# Fitting two helices to an Rrf2 family regulator

A glutamate stands out at the edge of an otherwise greasy patch on our target, a BadM/Rrf2 family transcriptional regulator from Mycolicibacterium.

Target sequence: MTLSYGNGHAERSAALFNNRHLVAVVGAIAQIRNNDEFTTRRIAVATSLPDSLVRPVIQRLFTAGILEEVHRSPGPRGATYFRTAEKTGWAELKALCRTVSKGDV

Starting minibinder, 73 residues: SKEEKKRFYKKIAKLAIRFFNRMKKNIKKFISANPPSDDDEEERRRIRAKIDFFFNMFKRALKYLRELEKELQ

Predicted starting complex, target first:
Amino acid sequence: MTLSYGNGHAERSAALFNNRHLVAVVGAIAQIRNNDEFTTRRIAVATSLPDSLVRPVIQRLFTAGILEEVHRSPGPRGATYFRTAEKTGWAELKALCRTVSKGDV
Amino acid sequence: SKEEKKRFYKKIAKLAIRFFNRMKKNIKKFISANPPSDDDEEERRRIRAKIDFFFNMFKRALKYLRELEKELQ
């Protein structure tokens, strides 16, 4: 599995979403099969971005209703697990970000 | 080519408008289905602020994308 983004889509991500990394994060989430749950750490690894840059994007998608919280591991360092929510605009966001990622002309 | 760039930005604008309109619809449905509790004034304020933040974000993004679409005509 290869996640790819160039300087072009980071700049378009900033213009559309006021965040350079949102398009890349959405791309990583889109590669997860069968609507499986994921953590911030999993997406950070997949995008080669620090957790601190990925976390605000995931929180934004959760607040917007694109992601839902599935459960949280117990303990002070427990991870929150998310997945895409049904009928929430995820399909539309995914299509937009895919197009943004392809458009270096 | 200039023609390819124009088609690309038109496609992005179309998809972005579609996405933000869907999000606006979802937030309106959420508000209608989950009215704030009368007996928790602070929770009502937090929910209202979150909703206002999303509507203001959507309004600004939609305005930007419509202006971009006009310039690409």

All structures and outcomes here are computed, and none has been confirmed by experiment.

That glutamate, the target's Glu92, starts in a salt bridge with binder Arg22. Along the same first helix, the binder's Phe8, Ile12, Leu15 and Phe19 cover a target strip that includes Leu93, Leu96, Thr99 and Val100. The second helix touches target Leu16 and Thr63. Each trial edits the binder and is compared with the best design so far, and only advantageous edits carry forward.

## The first helix and its footprint

Problem: What does I12N+Y64L do to the starting design?

Solution: The pair is predicted to be severely damaging. Binder Ile12 originally rests on target Leu16 and Val100, while binder Tyr64 only grazes target Ala15. After the edits, the binder cannot be placed reliably. A polar amide probably suits that oily surface poorly, though neither edit is tested alone.

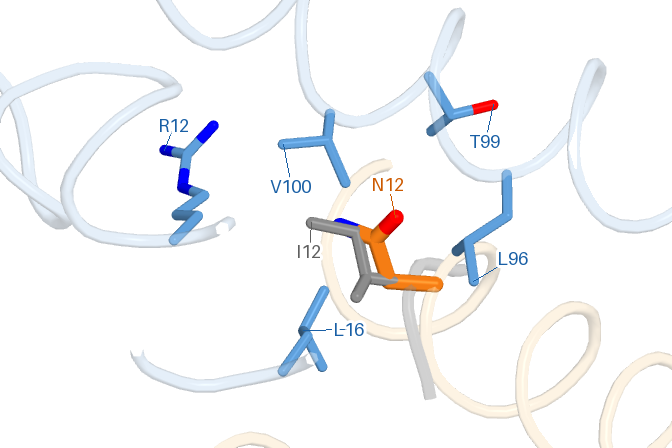
I12N, with the old side chain gray, the new one orange, and target residues including Leu16 and Val100 blue. Here and below, any dashes link polar atoms that lie close in one sampled model; only those that persist from model to model count as bonds in the text.

Problem: How does N26F+A49H fare?

Solution: It is predicted to be advantageous, and both edits stay. Binder Phe26 still lies against target Thr88, though it cannot keep asparagine's hydrogen bond to that backbone. Binder Arg22 and Met23 gain contact with target Gly89, and the salt bridge disappears. Position 49 makes no lasting contact either way, so the ring is the likelier contributor.

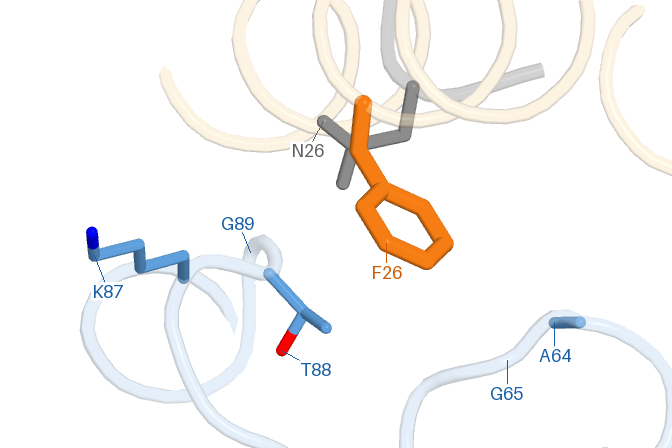
N26F beside target Gly65, Thr88 and Gly89.

Problem: What follows from I12D+R22W+M23N+F26L?

Solution: The prediction is severely damaging, with no dependable placement of the binder. The replaced residues had touched target Val100, Glu92, Ile66 and the Thr88 loop. Burying aspartate's charge could be costly, but any of these edits may contribute.

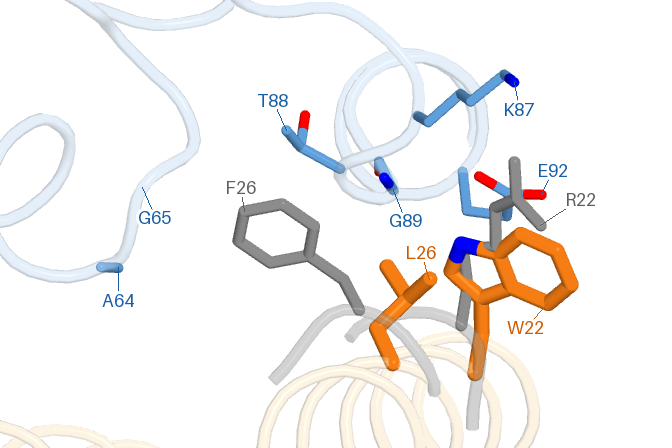
R22W and F26L near target Thr88, Gly89 and Glu92.

Problem: And F19M+M23L+M57L+R60E?

Solution: This set is predicted to be damaging. Binder Phe19 had nestled among target Ile66, Gly89, Glu92 and Leu93, whereas methionine reaches only Leu96, and binder Leu23 has no steady partner. Binder Leu57 spreads from target Phe17 onto Leu16 and Leu96, while binder Glu60 lacks arginine's hydrogen bond to target Asn18. The whole binder shifts, perhaps for want of its aromatic anchor.

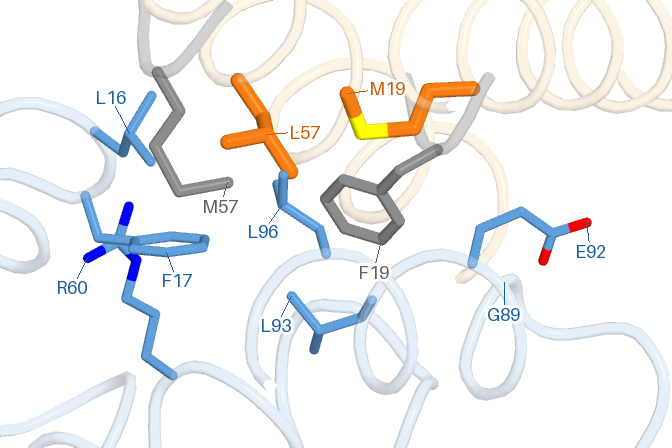
F19M and M57L with target Phe17, Leu93 and Leu96.

Problem: What is the effect of E4A+L15A+A16I+R22A?

Solution: Predicted to be advantageous, these edits all carry forward. Binder Ala15 keeps target Leu96 but gives up Ala95 and Thr99, while binder Ile16 offers Leu96 a larger side chain. Binder Ala22 still touches target Glu92 but loses arginine's hydrogen bond to the Thr88 backbone, and binder position 4 remains out of contact. Redistributing bulk may seat the helix better, since binder Ile12 now reaches target Leu96 and Thr99.

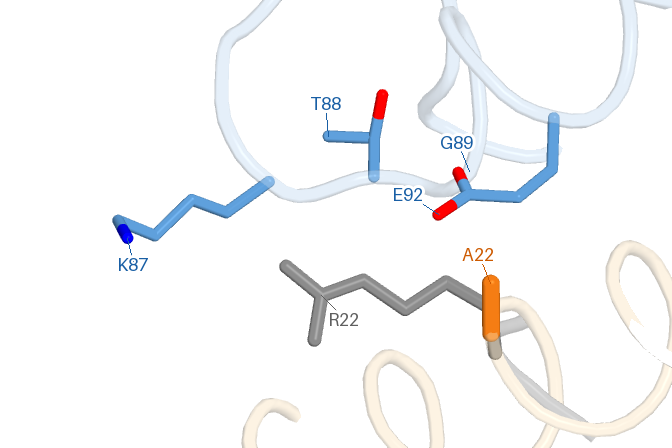
R22A facing target Thr88, Gly89 and Glu92.

## The target's N-terminus and the Leu96 helix

Problem: Where does K5G+Y64R lead?

Solution: Together they are predicted to be strongly damaging. Binder Lys5 had leaned on target Met1 and Leu3, but glycine merely brushes Tyr5. Binder Arg64 hydrogen-bonds to the target's Met1 backbone and keeps Ala15, yet loses tyrosine's packing against Tyr5 and Leu16. Both lost packing and glycine's tendency to loosen helices are plausible causes.

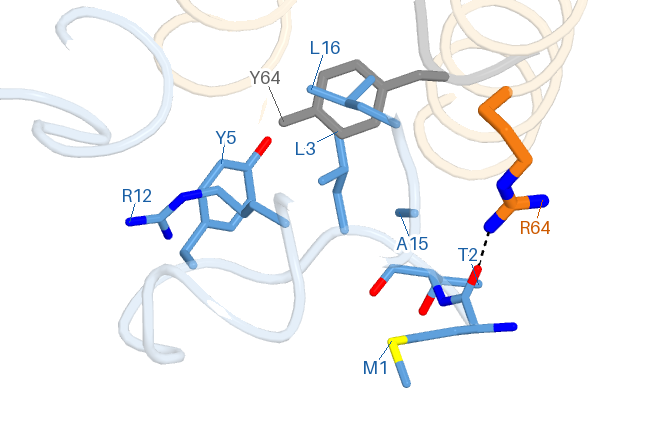
Y64R among target Met1, Tyr5, Ala15 and Leu16.

Problem: What does A15Y do alone?

Solution: It is predicted to be damaging. Alanine touches only target Leu96, while tyrosine also reaches Ala95 and Thr99, as the earlier leucine did. Added contact does not explain the loss, though a large side chain here may keep the helix from settling.

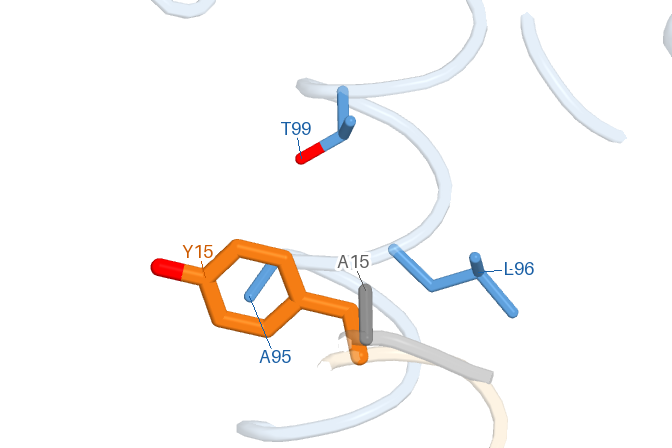
A15Y opposite target Ala95, Leu96 and Thr99.

Problem: How about F19L+A22S+E67V?

Solution: The modelled effect is damaging. Binder Leu19 keeps target Glu92 and Leu93 but no longer reaches Leu96, and binder Val67 loses glutamate's contact with target Tyr5. Binder Ser22 adds a hydrogen bond to target Glu92, apparently too little to offset the lost packing.

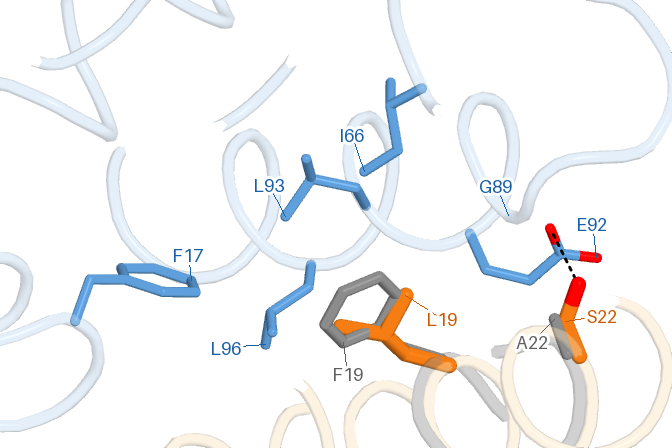
F19L and A22S with target Glu92, Leu93 and Leu96.

## The loops around target Gly65 and Thr88

Problem: What happens with M23Q?

Solution: This edit is predicted to be advantageous and joins the best design so far. Methionine had rested on target Ile66, whereas glutamine hydrogen-bonds to the target's Thr88 backbone. Binder Phe19 also regains target Gly89. Loops often leave backbone groups available, and glutamine seems to have the length and polarity to meet one.

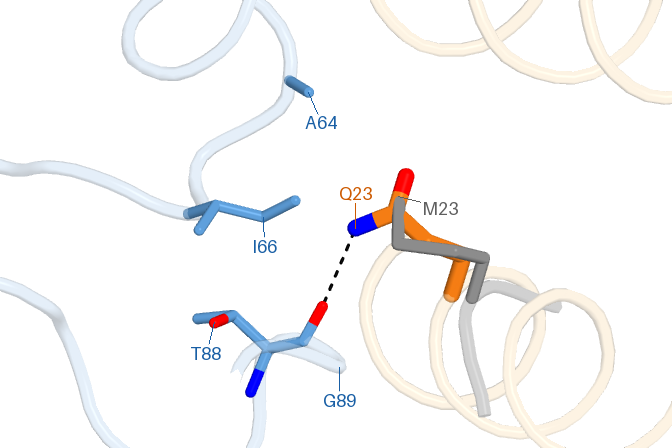
M23Q near target Ile66, Thr88 and Gly89.

Problem: What comes of I12G+F19I+K50G+L68M?

Solution: The combination is predicted to be severely damaging, and no trustworthy complex emerges. Binder Ile12 and Phe19 had covered the target helix from Glu92 to Val100. Binder Lys50 had bonded to the target's Thr63 backbone, and binder Leu68 had touched target Leu3 and Tyr5. Thinning the hydrophobic face while putting glycine into both helices probably undermines fit and fold together.

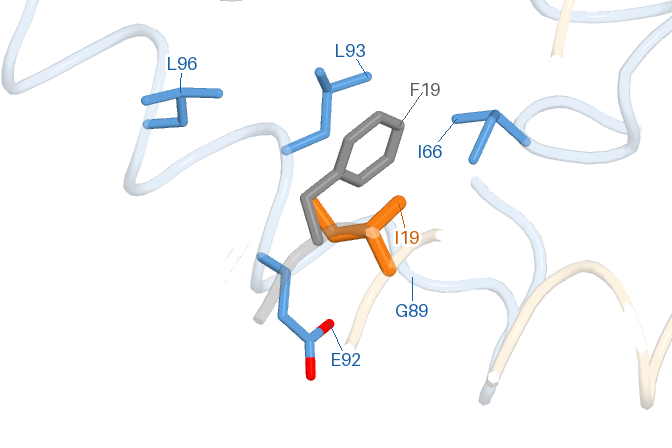
F19I amid target Ile66, Glu92, Leu93 and Leu96.

Problem: How does Q23I compare?

Solution: Isoleucine is predicted to be damaging. It only skims target Ile66, Thr88 and Gly89, and its side chain cannot make glutamine's hydrogen bond. Together with the methionine comparison, this suggests that a polar link to the loop is worth more here than a greasy contact.

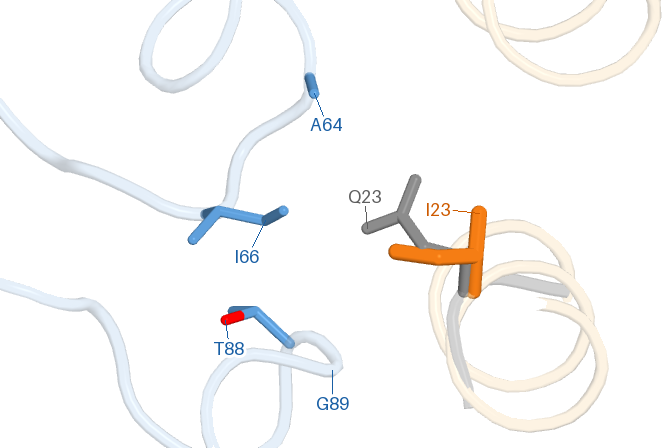
Q23I beside target Ile66, Thr88 and Gly89.

Problem: What does F26L do by itself?

Solution: It is predicted to be strongly damaging. Phenylalanine spans target Gly65 and Thr88, but leucine keeps only Gly65. Binder Gln23 also loses its hydrogen bond, and binder Phe19 leaves target Gly89. A broad, flat ring may brace both loops and hold its neighbours in position.

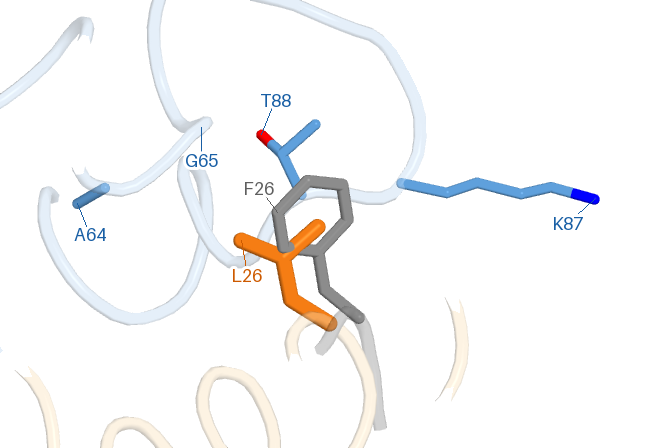
F26L with target Gly65, Lys87 and Thr88.

## The two ends of the interface

Problem: What does E71G change?

Solution: The edit is predicted to be tolerated, with essentially no change, and is not kept. Binder Glu71 lies against target Thr2 and Leu3 and hydrogen-bonds to the latter's backbone, while glycine scarcely reaches target Tyr5. Such contacts between chain ends may be too mobile to matter much.

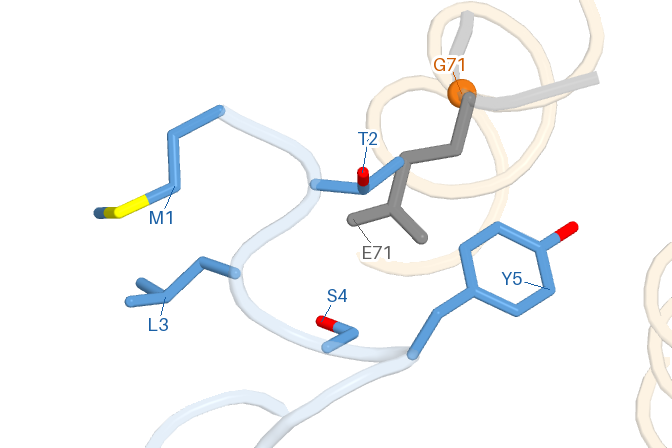
E71G alongside target Thr2, Leu3 and Tyr5.

Problem: At the opposite end, what about F26D?

Solution: Aspartate is predicted to be damaging. It trades the ring's packing on target Gly65 and Thr88 for glancing contact with Lys87 and Thr88, and binder Gln23 again loses its bond. The penalty is smaller than leucine's, so the ring's shape probably matters more than greasiness alone.

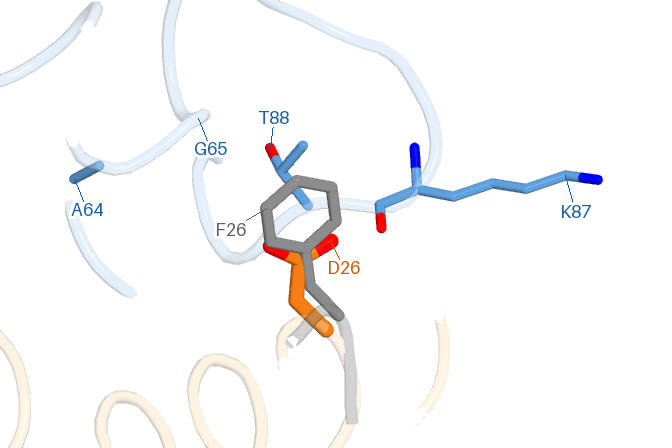
F26D near target Gly65, Lys87 and Thr88.

## The second helix and the rim

Problem: How does K11D+M57F+E67S turn out?

Solution: The trio is predicted to be advantageous and is retained. Binder Phe57 keeps methionine's contact with target Phe17 and adds Leu96, plausibly filling out the hydrophobic centre. Binder Ser67 exchanges contact with target Tyr5 for packing on Leu3 and a hydrogen bond to its backbone. Binder position 11 only grazes target Thr99 either way. No edit can claim the gain alone.

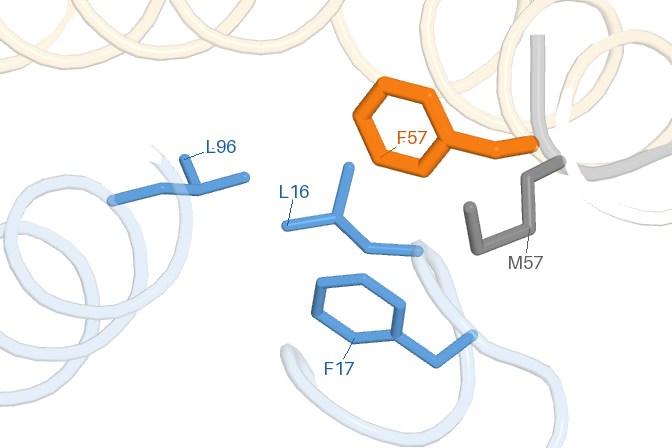
M57F with target Leu16, Phe17 and Leu96.

Problem: What results from F8W+A61D+Y64L+L68Q?

Solution: The computed effect is severely damaging. Binder Trp8 gains hydrogen bonds to the backbone of target Thr99 and Lys102, but binder Ile12 loses target Leu96 and Thr99. Binder Leu64 gives up target Arg12, Ala15 and Leu16, and binder Gln68 lets go of target Tyr5. Binder Asp61 presses a charge against target Leu16, which alanine had hardly touched. These costs probably outweigh tryptophan's added reach.

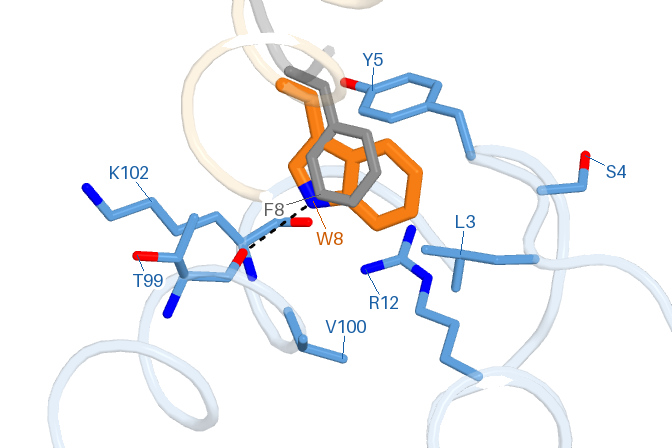
F8W among target Tyr5, Arg12, Thr99 and Lys102.

Problem: What does R18K+K29S do?

Solution: It is predicted to be tolerated but brings no clear gain, so the best design so far stands. Either side chain at binder position 18 just brushes target Glu92. Serine removes binder Lys29's positive charge from beside target Lys87, a repulsion that water may already soften.

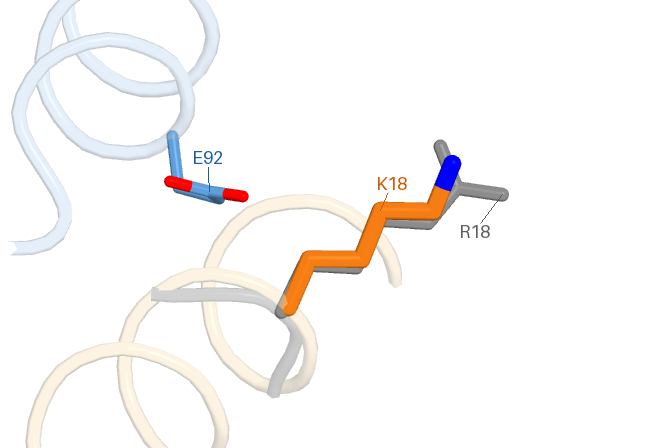
R18K opposite target Glu92.

## What this target wants

The overall best design carries E4A+K11D+L15A+A16I+R22A+M23Q+N26F+A49H+M57F+E67S. Its interface is confidently modelled and predicted to be far better than the starting one.

Final sequence: SKEAKKRFYKDIAKAIIRFFNAQKKFIKKFISANPPSDDDEEERRRIRHKIDFFFNFFKRALKYLRSLEKELQ

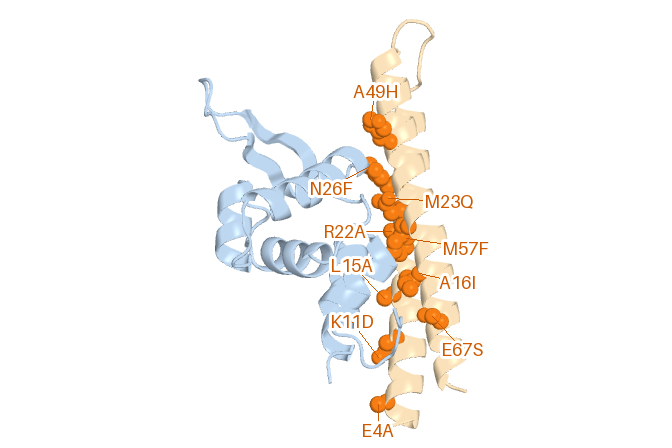
The final complex, with the target pale blue, the binder pale orange and side chains that differ from the start as orange spheres.

The predictions favor a hydrophobic face along the target's Leu96 helix, built from binder Phe8, Ile12, Ile16 and Phe19, with binder Phe57 bridging to target Phe17 and binder Tyr64 covering target Ala15 and Leu16. Support for these residues comes from combined edits, so their individual shares are uncertain.

Single edits give firmer guidance. They favor a small alanine over tyrosine at binder position 15, a glutamine at 23 to hydrogen-bond with the target's Thr88 backbone, and an aromatic ring at 26 to lie across the loops. Binder positions 18, 29 and 71 appear forgiving, and a salt bridge to target Glu92 seems dispensable.

The predictions argue against polar residues or glycine at binder position 12, and against replacing the rings at 19, 26 and 64. Extra bulk or a new hydrogen bond is not enough in itself, and in these models it seems to pay only when the hydrophobic face stays well seated.